Biochemist: The target is glycine cleavage system H protein: MSTLRFTKDHEWIDLDGEVATVGITDYAQGQLGDVVFVELPEVGRSLAAGDDAAVVESVKAASDVYAPIDGEVVEANQAVVDDPSLVNSDPAGEGWFFKVRVTDAGQLDELMDEDAYASYIAELE

The starting nanobody is: QLQLVESGGGLVQAGGSMRLSCAASRNTGGLTVGWHRQAPGKQRELVAKILVLRTDYADSVKGRFTISRDNTKNTVYLQMNSLKVEDTAVYYCAAENILRGELYWGQGTQVTVSS

A model of the two together, with the target as the first chain:
């Protein structure tokens, strides 16, 4: 069983047990365009919600990716560093960015579920 | 919550050089930072931008202007060489976080190139 949540900054977080996976949404990759560079946090780094965790650069823009939740980085997806186009082609799957060990799963209650996020991005258009 | 302050503008003779600075209130290393300019009676135009790995320049300044970043000082620079009278404008620093829908502008600094 897993819990999928979204931020207003277009990060997704999927908590399964004690470990959450973080990436950017399909909406976000569309706004960026062709992704050419990804920088990920070091394994072992402690993140607070709202910290600058990763950087993504497309052919036209660069953006910070923020930590959606408090946690310690336990894995970073080298595949997207080696092939940033995975962020475009499979943002919710193989295009994940990093994993964190979560200390307070209750923090996810402040984030949007899938229906709330869909409504949110519809209002942006 | 990102403040940008430009400095380094002034009066310079054609053919001369000038370096502009854009001091940010925090690290911009993961953002798009650009220099724009607006000459009297004209629309503001992008001059140069710096991303993490890329730089990009308007055709009118290629080979003469260089954008750079010093993340330890939270500062982006525009080195302007071989200045022309046509480069006279107010120069603005801008930073964009596209995923947050945020665009921040500085106050501008005047560059005047005299013949």
């Amino acid at each position: 069983m897993s819990t999928l949540r979204f931020t207003k900054d277009h990060e997704w977080i999927d908590l399964d047990g004690e470990v959450a996976t973080v990436g950017i949404t399909d909406y976000a990759q569309g706004q960026l365009g062709d992704v050419v560079f990804v920088e990920l946090p070091e394994v072992g780094r402690s993140l607070a919600a709202g910290d600058d965790a990763a950087v993504v650069e497309s052919v036209k823009a660069a953006s910070d990716v923020y930590a959606p939740i408090d946690g310690e980085v336990v894995e970073a997806n080298q595949a997207v560093v080696d092939d940033p186009s995975l962020v475009n082609s499979d943002p919710a799957g193989e295009g994940w960015f990093f994993k964190v060990r979560v200390t307070d799963a209750g923090q996810l209650d402040e984030l949007m579920d899938e229906d709330a996020y869909a409504s949110y991005i519809a209002e942006l258009e | 919550q990102l403040q940008l302050v430009e400095s380094g503008g002034g009066l310079v003779q054609a053919g001369g050089s000038m370096r502009l600075s854009c001091a940010a209130s925090r690290n911009t290393g993961g953002l798009t930072v650009g220099w724009h300019r607006q000459a009297p009676g004209k629309q503001r135009e992008l001059v140069a931008k710096i991303l993490v790995l890329r730089t990009d320049y308007a055709d009118s300044v290629k080979g003469r202007f260089t954008i750079s970043r010093d993340n330890t000082k939270n500062t982006v620079y525009l080195q302007m060489n071989s200045l022309k009278v046509e480069d006279t404008a107010v120069y603005y620093c801008a930073a964009e976080n596209i995923l947050r829908g945020e665009l921040y502008w500085g106050q501008g600094t005047q560059v005047t190139v005299s013949s």

Structural biologist: Every structure and binding outcome here is a prediction, with no affinity measurement behind it.

Biochemist: Numbering each chain sequentially, the first mutation in the binder is R100Y. What happens?

Structural biologist: Arg100, in CDR3, rests against the target's Asp9 and Tyr66, forming a salt bridge with the first and a hydrogen bond with the second. The mutation is predicted to diminish binding. Tyrosine touches both residues and hydrogen-bonds to target Glu11 and the Tyr66 backbone, but this probably fails to repay the loss of a positive charge beside an acidic patch.

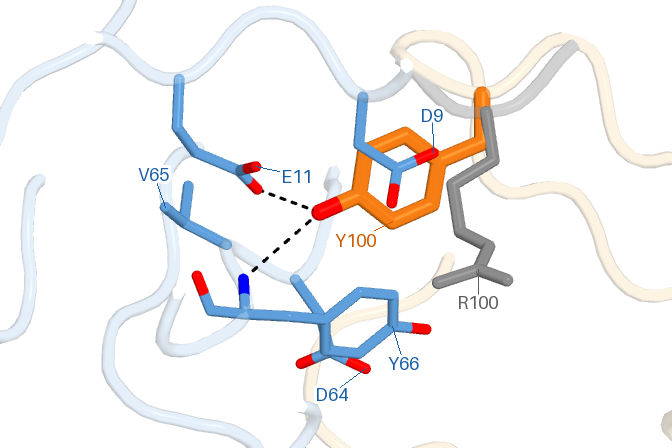
R100Y, with the old side chain gray, the new one orange, and target residues including Asp9, Glu11 and Tyr66 blue. Dashes in these pictures mark polar contacts in a single prediction; only those that persist from model to model count as bonds in the text.

Biochemist: What about L99F, next door?

Structural biologist: Leu99 nestles against the target's helical Ala28 and Leu32 and its strand residue Ser63. Phenylalanine is expected to hurt. It keeps those contacts and adds target His10, but binder Leu51, Arg54 and Arg100 each lose some packing. The larger ring may shift the rest of the interface.

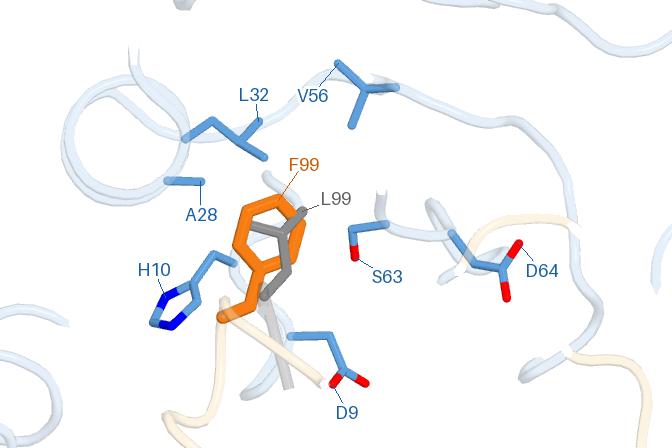
L99F beside target His10, Ala28, Leu32 and Ser63.

Biochemist: And changing both positions, with L99W+R100V?

Structural biologist: That replaces the leucine lying against the target's helix and the arginine paired with its Asp9. The combination is computed to be strongly unfavorable. No reliable binding arrangement emerges, so I can't describe new contacts. Extra bulk, lost charge or both could be responsible.

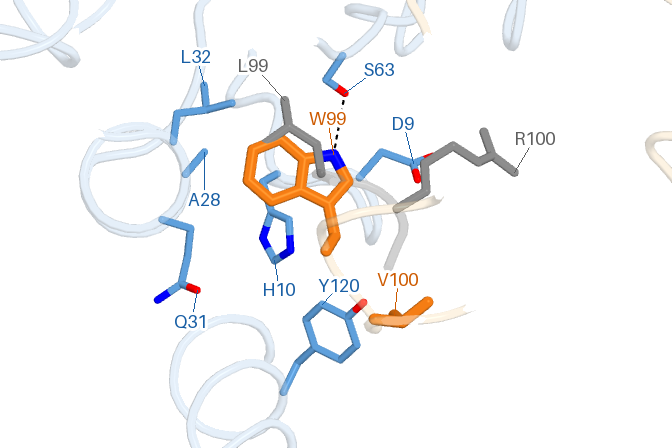
L99W+R100V near target Asp9, His10, Ala28 and Leu32.

Biochemist: How does L51H fare?

Structural biologist: Leu51, in CDR2, lies across the target's strand residues Glu57, Ala61 and Ala62. Histidine is predicted to destabilize the complex. The binder's placement becomes uncertain, though a polar ring is plausibly a poorer partner than leucine for alanine methyl groups.

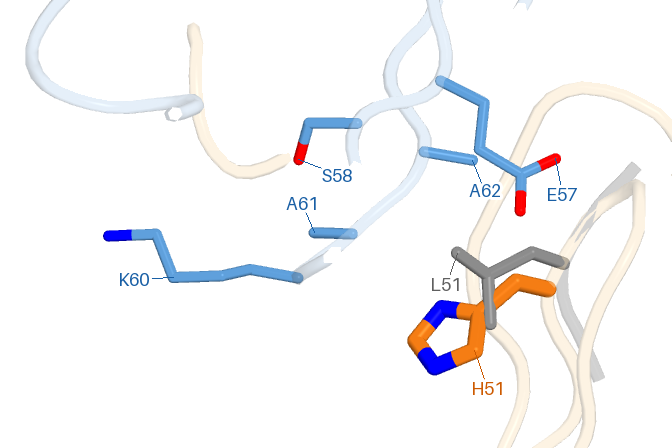
L51H with target Glu57, Ala61 and Ala62.

Biochemist: What does L53I do?

Structural biologist: Leu53, also in CDR2, leans on target Phe37, while its backbone hydrogen-bonds to target Glu57. This mutation is predicted to boost binding, and the candidate replaces the starting design as the incumbent. Isoleucine makes the same contacts, so they don't explain the gain. Its branching close to the backbone might suit the loop's shape.

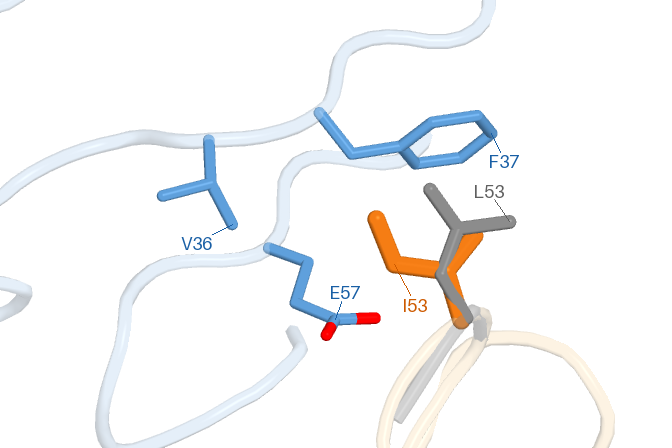
L53I next to target Val36, Phe37 and Glu57.

Biochemist: With Ile53 carried forward, what about R54H?

Structural biologist: Arg54 of CDR2 lies against target Glu57, bonds to it through its own backbone, and hydrogen-bonds to the backbone of target Val59. Predicted binding is essentially unchanged, so the incumbent stays. Histidine keeps the Glu57 contacts and drops the Val59 bond, which suggests that bond contributes little.

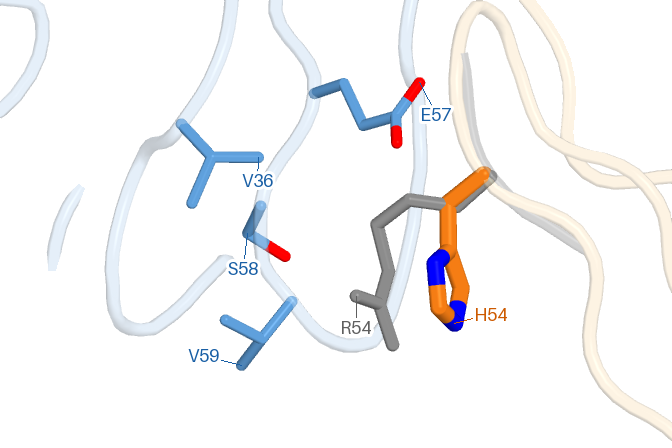
R54H alongside target Glu57, Ser58 and Val59.

Biochemist: Next is L99Y+R100I.

Structural biologist: In the incumbent, Leu99 meets target Ala28, Leu32 and Ser63, while Arg100 touches target Asp9 and hydrogen-bonds to Tyr66. The pair is expected to hurt badly. There is no dependable model of this complex. It again combines an aromatic residue at 99 with a lost charge at 100, and their effects can't be separated.

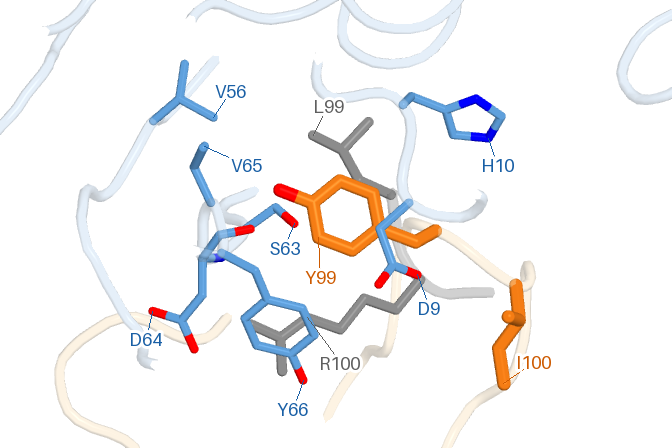
L99Y+R100I overlaid on the earlier design's pose, near target Asp9, Ser63 and Tyr66.

Biochemist: And L51T+R54M?

Structural biologist: Leu51 covers target Glu57, Ala61 and Ala62, and Arg54 bonds with target Glu57 and Val59. Together the mutations are computed to be unfavorable. Threonine gains a hydrogen bond to Glu57 but leaves Ala61, while methionine touches Glu57 and Val59 without hydrogen-bonding to either. The cost could lie in reduced nonpolar cover or in the missing bonds.

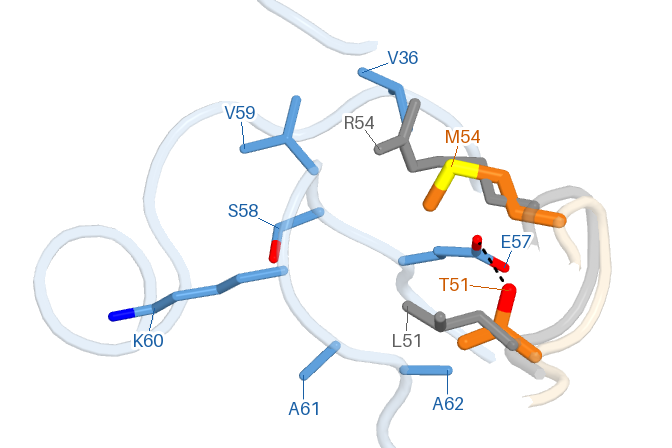
L51T+R54M among target Glu57, Val59, Ala61 and Ala62.

Biochemist: How does R100Y behave now that Ile53 is present?

Structural biologist: Arg100 still sits against target Asp9 and Tyr66, hydrogen-bonding to the latter. The swap is again predicted to diminish binding. Tyrosine bonds to target Glu11 and the Tyr66 backbone as before. This incumbent shows no Asp9 salt bridge to lose, so arginine's advantage may be a broader attraction to the acidic surroundings.

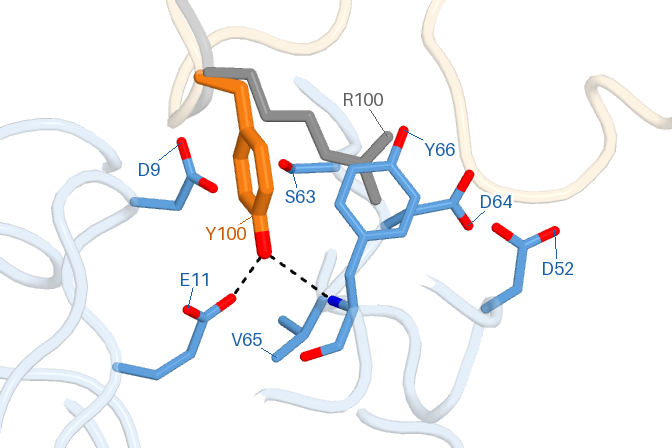
R100Y amid target Asp9, Glu11, Asp64 and Tyr66.

Biochemist: What about G30S, in CDR1?

Structural biologist: Gly30 makes a backbone-to-backbone hydrogen bond with target Ser63. Serine is predicted to stabilize the complex, and this candidate becomes the incumbent. The backbone bond survives, and the serine also touches target Val55 and hydrogen-bonds to target Asp64. A small hydroxyl-bearing side chain seems to add contacts without disturbing the pairing with the strand.

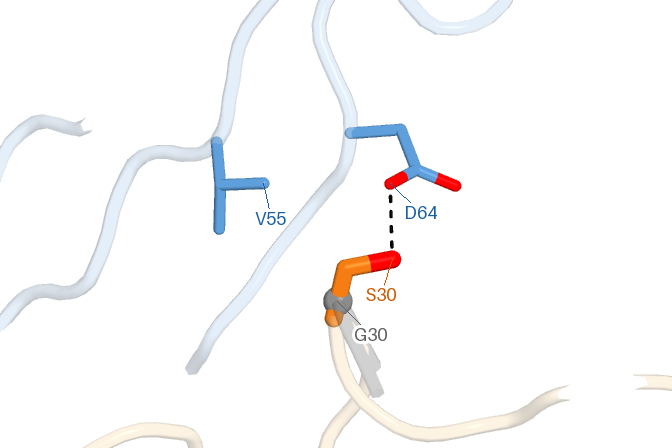
G30S with target Val55 and Asp64.

Biochemist: Building on Ser30 and Ile53, what does V52Y+R54M do?

Structural biologist: Val52 rests on target Phe37, and the backbones of both Val52 and Arg54 bond to target Glu57. Binding is predicted to diminish sharply. The nanobody can't be placed with confidence. Tyrosine might crowd the CDR2 turn around Glu57, but methionine may share the blame.

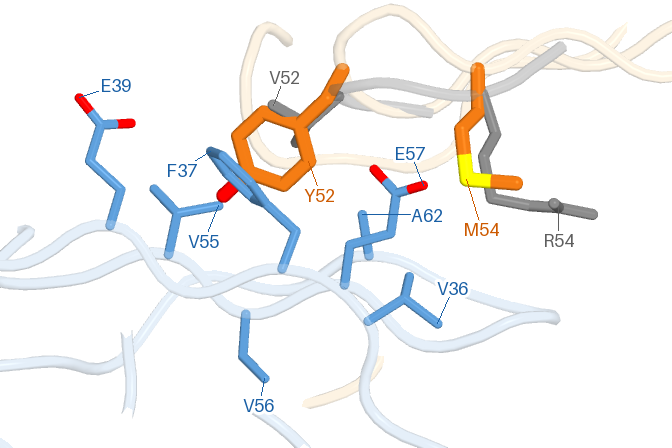
V52Y+R54M superimposed on the earlier design's pose, near target Phe37, Val55 and Glu57.

Biochemist: And I98A?

Structural biologist: Ile98, in CDR3, touches target Ala61. Shortening it is computed to be about neutral, and the incumbent keeps isoleucine. Alanine gives up that contact but pairs its backbone with that of target Ala62, while binder Asn97 gains hydrogen bonds to target Asp64. The new bonds may offset the lost packing.

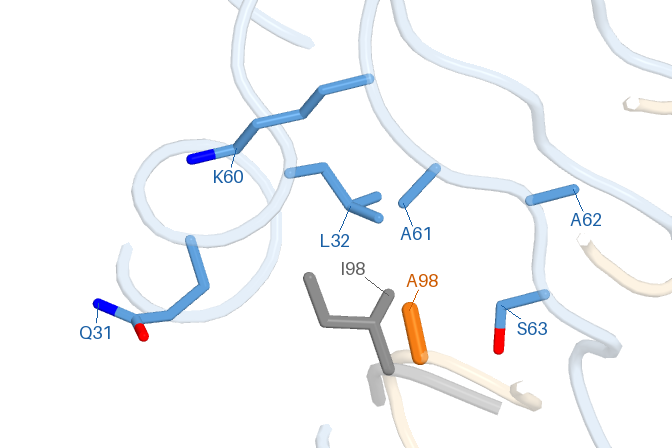
I98A near target Leu32, Ala61 and Ala62.

Biochemist: What happens with V52H?

Structural biologist: Val52 offers a compact nonpolar surface to target Phe37 and a backbone bond to target Glu57. Histidine is expected to hurt severely. Both contacts persist, and CDR3 even gains bonds to target Asp64, but binder Ser30 loses its backbone pairing with target Ser63. The bigger ring may displace CDR1, although the contacts hardly explain so large a drop.

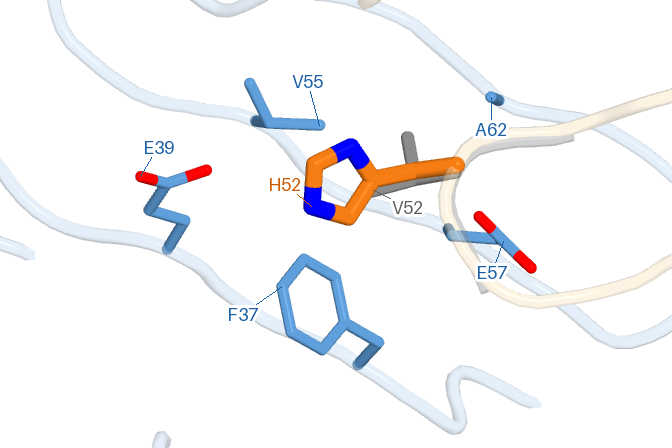
V52H beside target Phe37, Val55 and Glu57.

Biochemist: How about I53R+N97P?

Structural biologist: Ile53 contacts target Phe37 and Glu57, and Asn97 in CDR3 hydrogen-bonds to target Ser63. This pair is predicted to destabilize the complex greatly. No trustworthy structure results. Arginine brings charge to a nonpolar contact, while proline removes a hydrogen-bonding side chain and constrains the backbone, so either could matter.

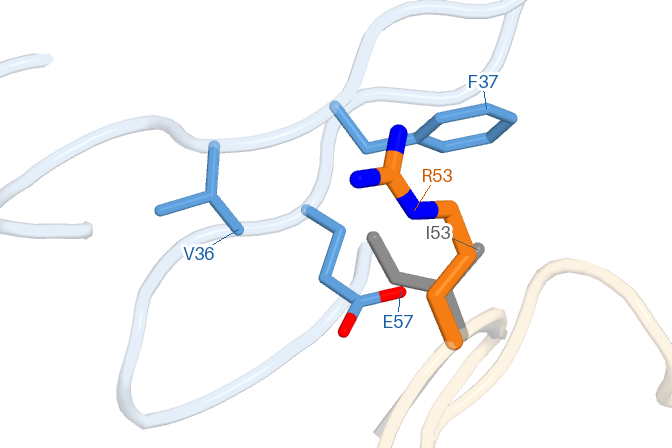
The I53R mutation with target Val36, Phe37 and Glu57.

Biochemist: What comes of S30G+R54G?

Structural biologist: Ser30 engages target Val55, Ser63 and Asp64, and Arg54 lies along target Glu57. The double mutation is computed to be unfavorable. Only backbone bonds remain, from Gly30 to Ser63 and Asp64 and from Gly54 to Glu57. Undoing the earlier serine gain probably contributes, and glycine at 54 may also loosen CDR2.

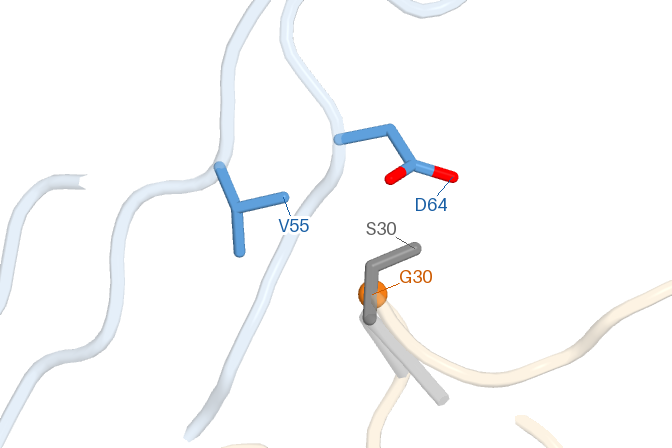
The S30G mutation next to target Val55 and Asp64.

Biochemist: And I98N+L99Q?

Structural biologist: Ile98 covers target Ala61, and Leu99 covers target Ala28, Leu32 and Ser63. A large loss of binding is predicted. The bound geometry is too uncertain to read, but polar amides would plausibly prefer water to this mostly hydrophobic surface. Neither mutation can be singled out.

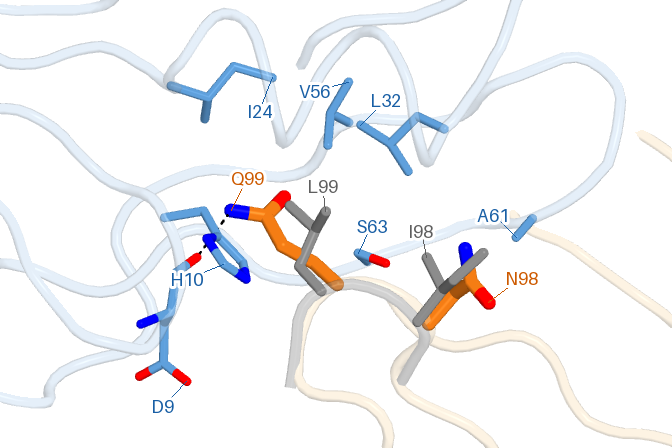
I98N+L99Q near target Ile24, Leu32, Ala61 and Ser63.

Biochemist: The next candidate carries R54H+I98V.

Structural biologist: Arg54 has packing and a backbone bond with target Glu57, and Ile98 meets target Ala61. The combination is expected to hurt. Histidine still touches and hydrogen-bonds to Glu57, and valine still reaches Ala61, so the contacts offer no clear reason. R54H alone is neutral on an earlier incumbent, which doesn't establish that valine is responsible here.

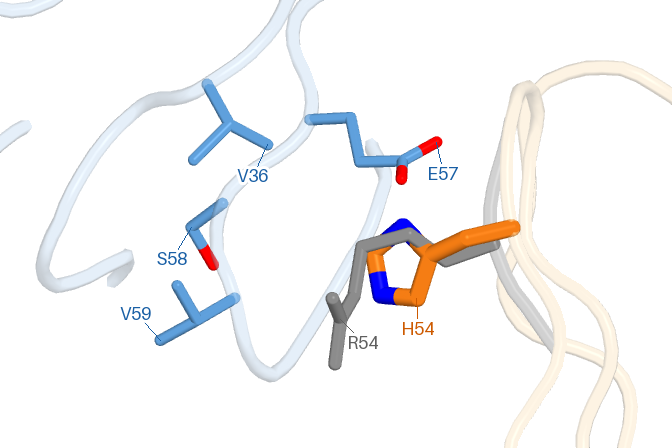
The R54H mutation beside target Glu57, Ser58 and Val59.

Biochemist: What about L31W+R54S?

Structural biologist: Leu31, in CDR1, only grazes target Ala62 and Asp64, while Arg54 lies against target Glu57 and gives it a backbone bond. The pair is predicted to boost binding, making this candidate the incumbent. Tryptophan remains at the fringe of the interface, and serine hydrogen-bonds to Glu57. Elsewhere, binder Asn97 gains bonds to target Asp64, and binder Arg100 forms a salt bridge with target Asp52. The loops may seat better overall, but neither mutation can take the credit alone.

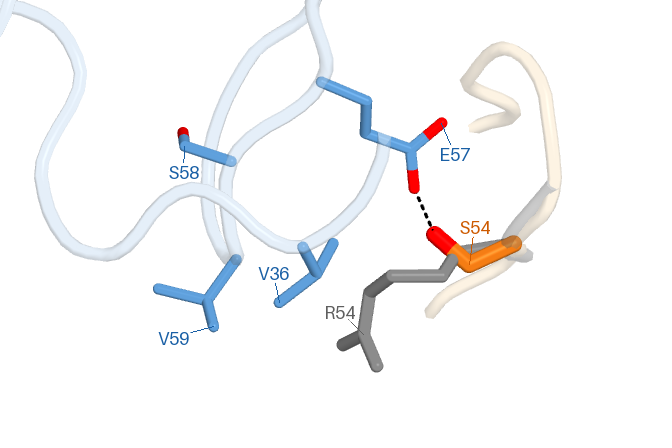
The R54S mutation with target Glu57, Ser58 and Val59.

Biochemist: On that incumbent, what does S30R do?

Structural biologist: Ser30 touches target Val55, pairs with the backbone of target Ser63 and hydrogen-bonds to target Asp64. Arginine is predicted to destabilize the complex. It lies against Val55 and Asp64 but makes neither hydrogen bond, and no salt bridge appears. Binder Asn97 and Leu99 also lose bonds to that strand. The long side chain probably prevents the close approach that serine allows.

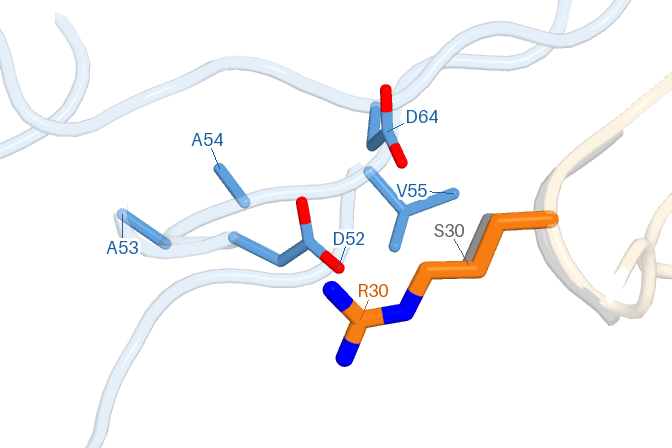
S30R near target Asp52, Val55 and Asp64.

Biochemist: Which design is best overall?

Structural biologist: The one carrying G30S+L31W+L53I+R54S. It is predicted to bind far better than the starting nanobody, and its interface is modelled with confidence. Its sequence is: QLQLVESGGGLVQAGGSMRLSCAASRNTGSWTVGWHRQAPGKQRELVAKILVISTDYADSVKGRFTISRDNTKNTVYLQMNSLKVEDTAVYYCAAENILRGELYWGQGTQVTVSS

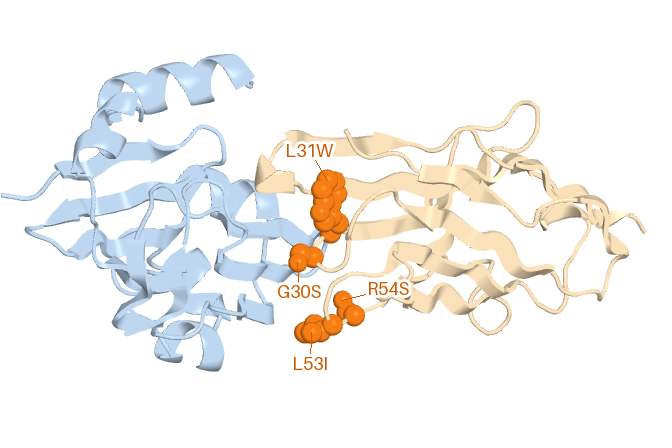
The whole final complex, with the target pale blue, the binder pale orange and side chains that differ from the start as orange spheres.

Biochemist: So what does this target want from a binder?

Structural biologist: The predictions favor close hydrogen bonding along the target's stretch from Lys60 to Asp64. Binder Ser30, Thr32, Lys49 and Asn97 supply it, and at position 30 a small polar side chain does better than glycine or arginine.

They also favor aliphatic side chains of moderate size around those bonds. Binder Leu51 covers target Ala61 and Ala62, and binder Leu99 fits against target Ile24, Ala28 and Leu32. Binder Val52 and Ile53 rest on target Phe37 while their backbones hold target Glu57. At binder position 100, arginine is preferred, ending up in salt bridges with target Asp52 and Asp64 and a hydrogen bond with target Tyr66.

There is some latitude at binder positions 54 and 98, which tolerate histidine and alanine respectively, while Ser54 and Trp31 are supported only as a pair. The predictions argue against the rings tried at 51, 52 and 99, against giving up the charge at 100, and against making 98 and 99 polar together. An added contact seems worth little here if it unsettles those the loops already make.